# A nanobody against an Actinoplanes TLP18.3/Psb32/MOLO-1 protein

How do you grip a surface that mixes exposed backbone, greasy side chains and charges? This site offered all three, on a β-strand edge, a neighboring helix and a proline-rich loop. Any polar group buried there gives up its water and needs a partner in return.

The target was the TLP18.3, Psb32 and MOLO-1 founding protein of phosphatase from Actinoplanes, possibly just one domain of it.

Target sequence: MTVGDVTPLEQPVDSPFSTRQLLRLDEALRVADRVTGLNFSIYLGPLEDPSRESAEKLHAQTRDPRRAVLIAVSPEQRKLEIITGSDARKRISDRDAKLAGLSMAASFGGGDLAGGLMIGIDQLASHAGRA

Starting nanobody: QVQLVESGGGLVQPGGSLRLSCAASGFISGDELMSWVRQAPGEGFEWVSSIYRSIIFSDGDSAKGRFTTSRDDAKNTLYLQMSNLQPEDTGVYYCATFVLTEDGSTGLSWGQGTQVTVSS

Backbone model:
């Protein structure tokens, strides 16, 4: 039962995160946005093959794609894509994004999805620097 | 509280596409987690996707990447883009909201639903 018998408030959706983890992730994204002047966002779910193109479509739907940094993760498929818009990639190189991705993947492999995402956000924001 | 109105459903052939909309009005705090949920005839509810601010969640098993969720913050409208629809996607699609707080989530609201029928 996923809806209608409204008792389990901890996970009002099928997600790997508790309510507290969602709030912490949102805070990390908002801090990164404020420091860098970019738009950080997360997608968690399936990615079509090729996963890079799938993530680019998701990125294009963000509010301000030129300044957007999308972290797209599919744990079940073991896929992670980091997509930067044209303005964002001037501050976060493809190499920097790959290094952050490797760090996140290590945490994901250890079972810490939320922790890995928070580390990745911090690393990407550090590479981008202050606005 | 929040009022939700779904639209965009209809009859499509297998392989077709639909874009569902959920317009939210009334008191909107910005802390709402918004979800798409569906119910096939004679079955229980199945979660499809959710969005909370800049975080999007999609079900990996049922849609297998065929559905994309997005939100227009200026219009407080949630979208579900459905592609390559199959008969098993037939059902009523509902938009639902929860407000997230440090103590948990509360304030479940949902709309009337919009019918999606995929007929071979």
């Amino acid at each position: 039962m996923t809806v209608g018998d409204v008792t389990p408030l901890e996970q009002p959706v099928d997600s790997p995160f508790s309510t507290r983890q969602l709030l912490r992730l949102d805070e990390a994204l908002r801090v990164a946005d404020r420091v860098t002047g970019l738009n950080f966002s997360i997608y968690l779910g399936p990615l079509e093959d090729p996963s890079r193109e799938s993530a680019e479509k998701l990125h294009a739907q963000t509010r301000d794609p030129r300044r957007a940094v999308l972290i797209a993760v599919s744990p079940e498929q073991r896929k992670l894509e980091i997509i930067t818009g044209s303005d964002a990639r001037k501050r976060i190189s493809d190499r920097d994004a790959k290094l952050a991705g490797l760090s996140m993947a290590a945490s994901f492999g250890g079972g810490d999805l939320a922790g890995g995402l928070m580390i990745g956000i911090d690393q990407l924001a550090s590479h981008a620097g202050r606005a | 509280q929040v009022q939700l109105v779904e639209s965009g459903g209809g009859l499509v052939q297998p392989g077709g596409s639909l874009r569902l909309s959920c317009a939210a009005s009334g008191f909107i705090s910005g802390d709402e987690l918004m979800s798409w949920v569906r119910q096939a005839p004679g079955e229980g509810f199945e979660w499809v996707s959710s969005i909370y601010r800049s975080i999007i969640f999609s079900d990996g098993d049922s849609a297998k990447g065929r559905f994309t969720t997005s939100r227009d913050d200026a219009k407080n409208t949630l979208y579900l883009q459905m592609s390559n629809l199959q008969p098993e996607d037939t059902g009523v699609y509902y938009c639902a909201t929860f407000v997230l707080t440090e103590d948990g989530s509360t304030g479940l609201s949902w709309g009337q639903g919009t019918q999606v029928t995929v007929s071979s």

Nobody measured binding here; every structure and outcome was a computed prediction. Residues are numbered sequentially along each chain, without an antibody numbering scheme.

At the start, the binder's CDR2 ran along the target's strand, with S54, I56 and S58 hydrogen bonding to the backbone of target I42 and L44. Binder I55 and F57 lay against hydrophobic residues beside that strand, while CDR3 reached target P12, T19 and L22. Each step was compared with the running best.

## Step 1: L100F

The CDR3 swap L100F ranked lower. Leucine had rested against T19 and L22 of the target's helix, and with phenylalanine the binder could not be placed reliably. A rigid ring may have been too bulky there, and leucine stayed.

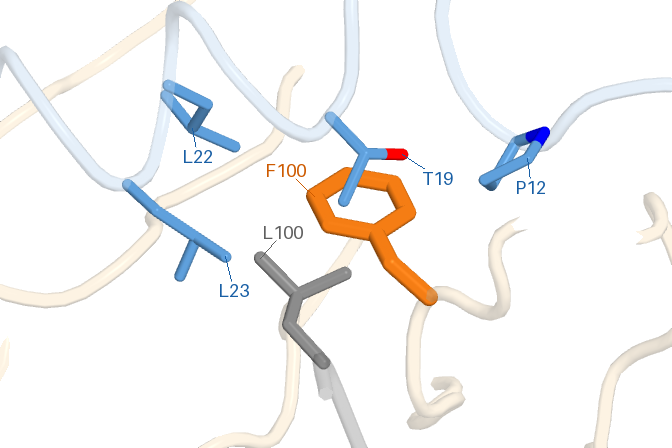
L100F near target T19 and L22, with the old side chain gray, the new one orange and target residues blue. Throughout, dashed lines are the polar contacts of just the one model drawn; the text goes by what most predictions agree on, which may be fewer bonds.

## Step 2: S105A

S105A, also in CDR3, came out ahead in the prediction and became the running best. Serine had found no lasting partner, whereas alanine met target P12. A methyl group probably suited proline's nonpolar ring better than a hydroxyl did.

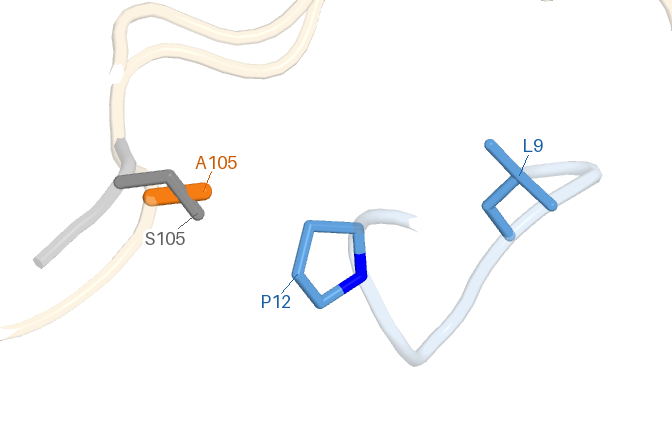
S105A beside target L9 and P12.

## Step 3: S54T

In CDR2, S54T brought a large predicted loss and was dropped. Serine had touched target S41 and paired its backbone with I42; threonine left the binding mode uncertain. Perhaps a branch so near the backbone crowded the strand pairing.

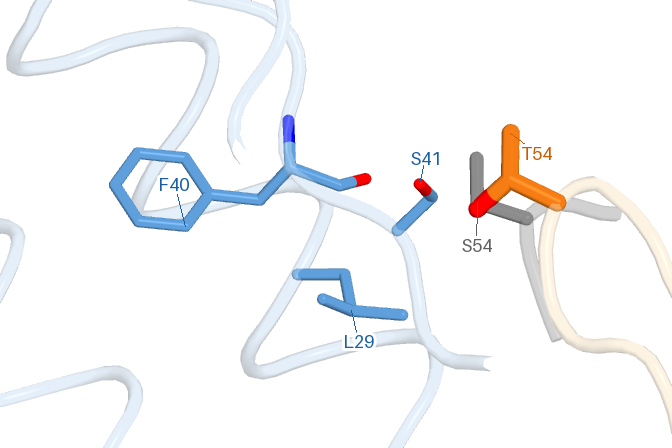
S54T laid onto the earlier pose, near target L29, F40 and S41.

## Step 4: F98V

F98V underperformed in silico. The CDR3 phenylalanine had covered target L9 and P12, but valine held no consistent contact. The binder shifted, and its framework F45 lost target T7. Valine was presumably too short to reach this loop, so the ring remained.

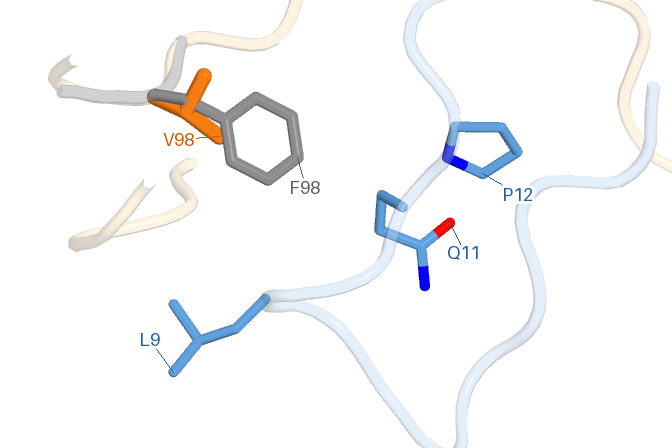
F98V with target L9, Q11 and P12.

## Step 5: F57I/F98Y

Together, F57I/F98Y ranked lower and were set aside. Binder F57 had nestled against target S15, F17 and L22, and F98 against L9 and P12. The variant had no trustworthy placement, and the loss could not be assigned to either swap.

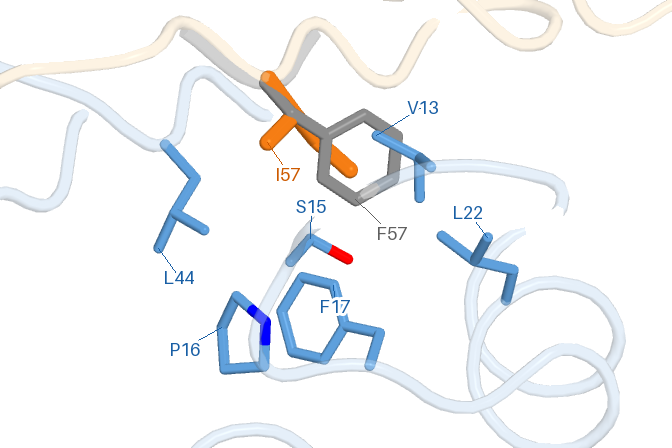
F57I among target S15, F17, L22 and L44.

## Step 6: S58T/F98Y

S58T/F98Y fell far behind in the prediction and was discarded. Binder S58 had touched target Y43 and bonded to the L44 backbone, while F98 covered the loop. Again no dependable complex emerged. Branching at 58 might have disturbed the strand, but the tyrosine could also have been responsible.

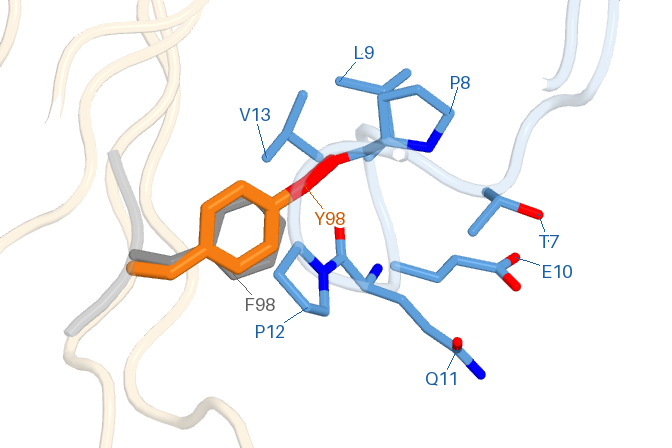
F98Y beside the target loop from T7 to V13.

## Step 7: S54K

S54K was computed to be favorable and was carried forward. Lysine preserved serine's contact with target S41 and backbone bond to I42. It added a salt bridge to target D33 and hydrogen bonds to N39 and the F40 backbone. Its long, unbranched chain apparently delivered a positive charge to waiting oxygen atoms. Elsewhere, binder W47 gained target P12 and S15, while F45, F57 and A105 gave up contacts.

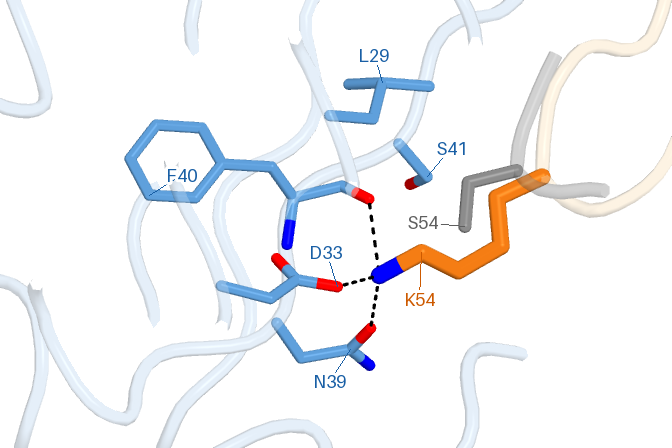
S54K with target D33, N39, F40 and S41.

## Step 8: I56V/F57I

The CDR2 pair I56V/F57I ranked far lower and was not kept. Valine retained the backbone bonds to target I42 and L44 and the contact with Y43. At 57, isoleucine still reached target F17 and L44 but lost P16 and L22, and binder W47 lost its recent gains. That pointed toward the missing ring, although neither swap was tested alone.

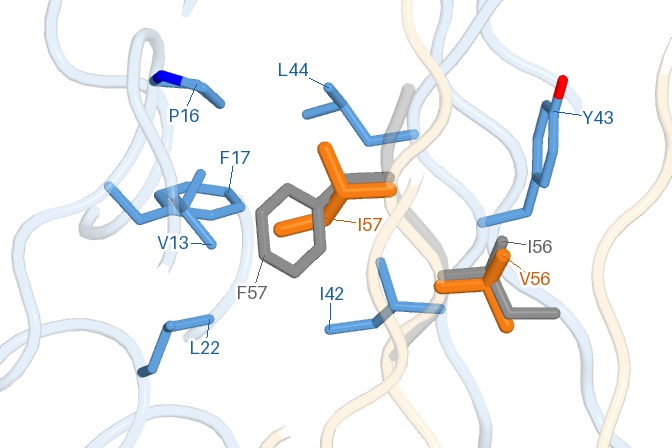
I56V/F57I with target P16, F17, L22, Y43 and L44.

## Step 9: S58K

With S58K, the ranking held about level, so serine stayed. Lysine kept the backbone bond to target L44, lay against Y43 and P46, and hydrogen bonded to Y43. These additions brought no predicted benefit, possibly because ordering a flexible side chain offset them.

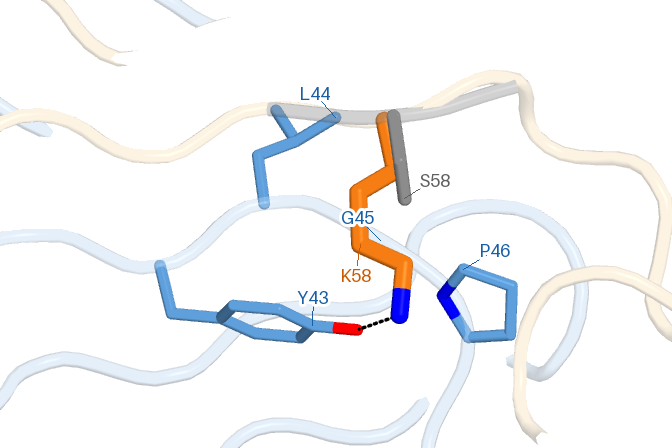
S58K beside target Y43, L44 and P46.

## Step 10: L33M/I56M/L100I

L33M/I56M/L100I outperformed the running best in silico and replaced it. In CDR1, leucine had only grazed target P12, and methionine merely brushed V13 and L22. M56 kept the strand bonds and the Y43 contact. I100 held target T19 and exchanged L22 for L23, while binder T101 gained a backbone hydrogen bond to T19 and E102 reached L23. CDR3 may have settled better on the helix, but no swap could claim the credit alone.

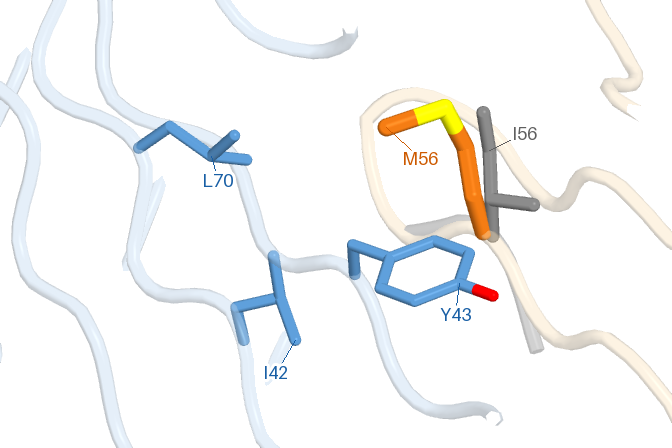
I56M with target I42, Y43 and L70.

## Step 11: K54S

The reversal K54S was computed to be strongly unfavorable. Serine still met target S41 and the I42 backbone, but the links to D33, N39 and F40 vanished. This single swap reinforced the case for lysine's polar network, and lysine was retained.

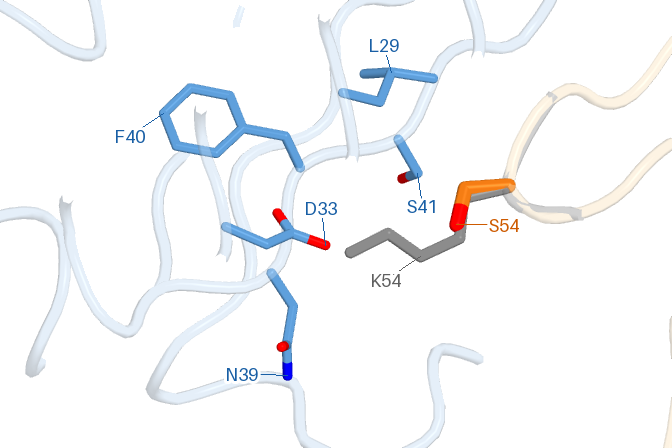
K54S with target D33, N39, F40 and S41.

## Step 12: I55N/E102K

I55N/E102K produced a large predicted loss and was rejected. Binder I55 had sat among target L25, L29 and I42, while E102 lay against R20 and L23, with backbone hydrogen bonds to T19 and R20. The binder adopted a different pose, where neither replacement had a stable partner. An amide in a greasy patch and a positive charge beside arginine were both plausible causes.

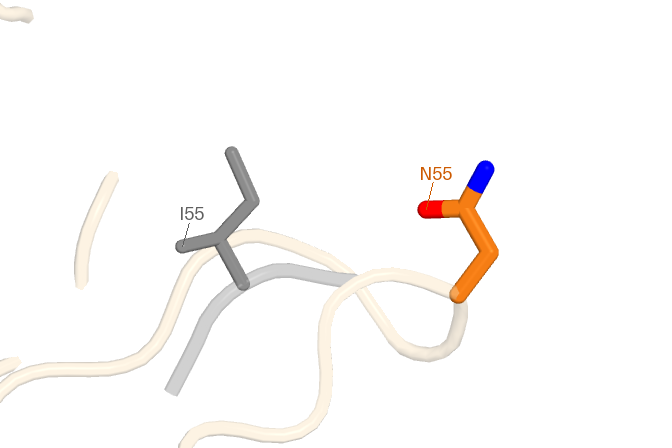
I55N with the old binder laid onto the new pose, where no target residue is close enough to draw.

## Step 13: F98Y/G107L

The CDR3 pair F98Y/G107L ranked higher and became the running best. Phenylalanine had by now been touching target V13; tyrosine instead lay against Q11 and P12 and hydrogen bonded to the L9 backbone. Leucine rested on target P8, which glycine had only skimmed, and binder F45 gained T7 and P8. Both swaps plausibly improved the fit to the loop. F98Y had also appeared in two losing pairs, so its value depended on context or remained masked there.

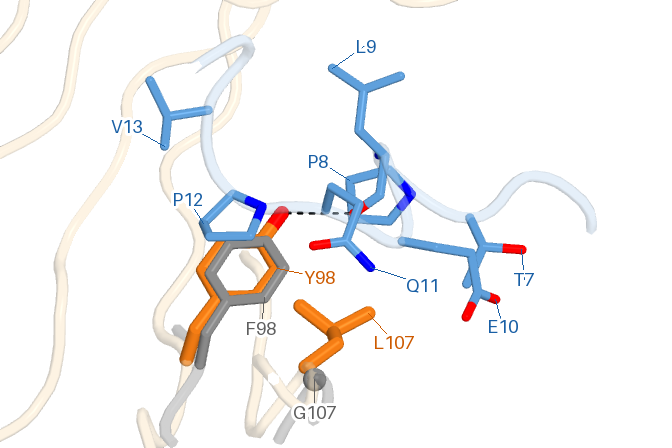
F98Y/G107L along the target loop from T7 to V13.

## Step 14: A105Y

A105Y left the prediction essentially unchanged, and alanine stayed. Tyrosine extended alanine's contact with target P12 to V13 and T19, and binder D31 formed a salt bridge with target R30. However, binder Y98 lost target Q11 and W110 lost T7, so the changes may have cancelled.

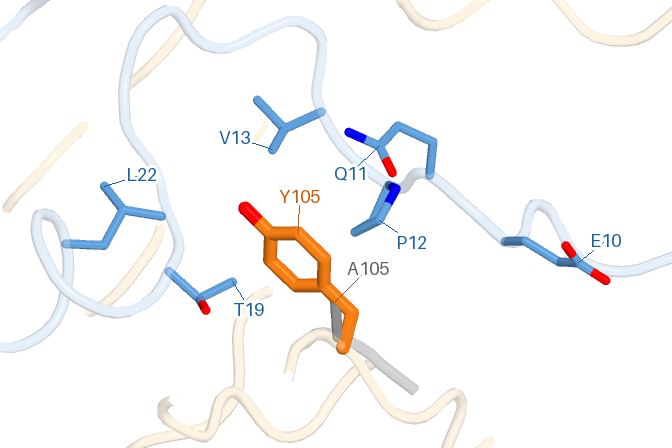
A105Y near target P12, V13 and T19.

## Step 15: Y52L

In CDR2, Y52L ranked about the same and was not adopted. Tyrosine had leaned on target L22 and D26, which leucine scarcely reached. Neighbors perhaps compensated, as binder S50, R53 and I55 picked up target V13, R30 and D26, respectively.

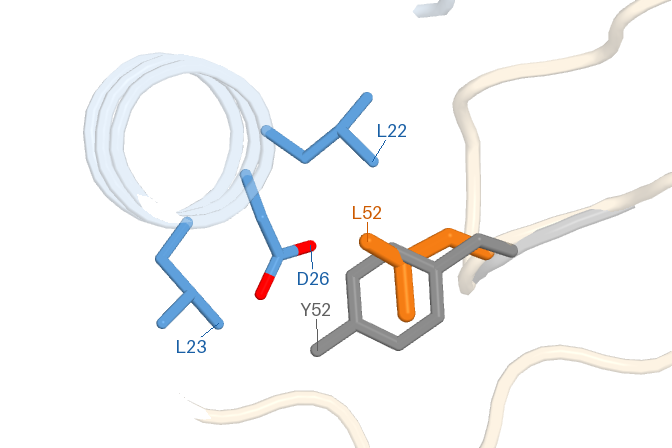
Y52L facing target L22, L23 and D26.

## Step 16: Y52V/K54Q/I55G

Y52V/K54Q/I55G underperformed badly in silico. The binder moved to another pose, losing Y52's helix contacts, K54's polar network and I55's hydrophobic seat, and the replacements found no steady partners. Glutamine lacked the charge for target D33, and glycine had no side chain to bury, though their separate effects were unknown.

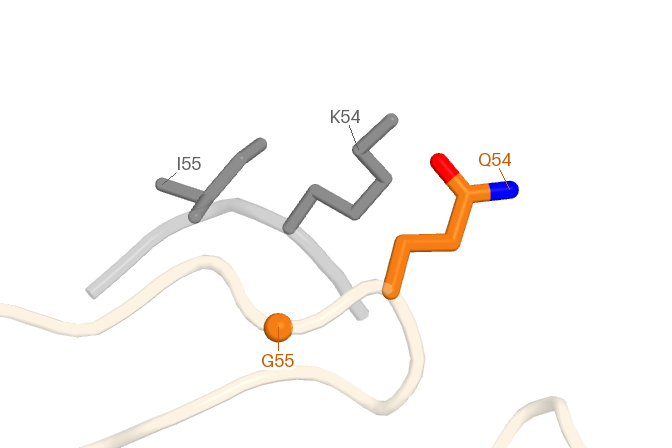
K54Q/I55G with the old binder laid onto the new pose, where no target residue is close enough to draw.

## What the predictions favored

The overall best came from step 13 and carried L33M/S54K/I56M/F98Y/L100I/S105A/G107L. It ranked far above the start, with a confidently predicted interface.

Final nanobody: QVQLVESGGGLVQPGGSLRLSCAASGFISGDEMMSWVRQAPGEGFEWVSSIYRKIMFSDGDSAKGRFTTSRDDAKNTLYLQMSNLQPEDTGVYYCATYVITEDGATLLSWGQGTQVTVSS

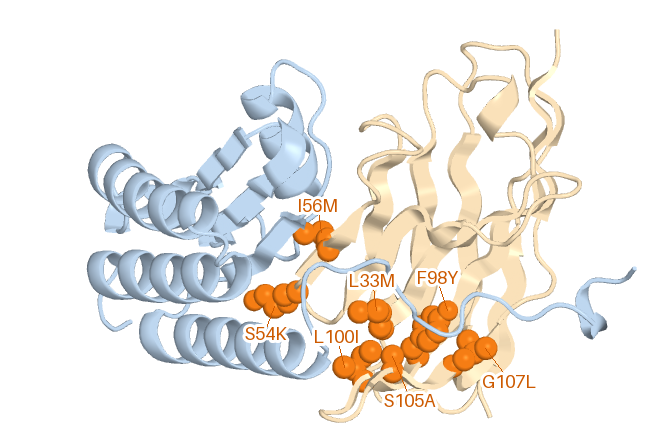
The whole final complex, with the target pale blue, the binder pale orange and side chains that differ from the start as orange spheres.

Above all, the predictions favored a CDR2 paired with the backbone of target I42 and L44, with lysine at binder 54 reaching target D33, N39 and F40. Beside it, they favored a hydrophobic residue at 55 for target L25, L29 and I42, and an aromatic ring at 57 for F17, L22 and L44, although the evidence for both came from combined swaps.

In CDR3, the preferred design had an aromatic residue at 98 and nonpolar residues at 105 and 107 against the target's loop. An aliphatic residue at 100 and glutamate at 102 faced the helix, the latter forming a salt bridge with target R20.

The predictions argued against serine or threonine at binder 54, valine at 98 and phenylalanine at 100, and less certainly against a polar residue or glycine at 55 and isoleucine at 57. Position 52 tolerated leucine, while larger side chains at 58 and 105 added contacts without a predicted gain.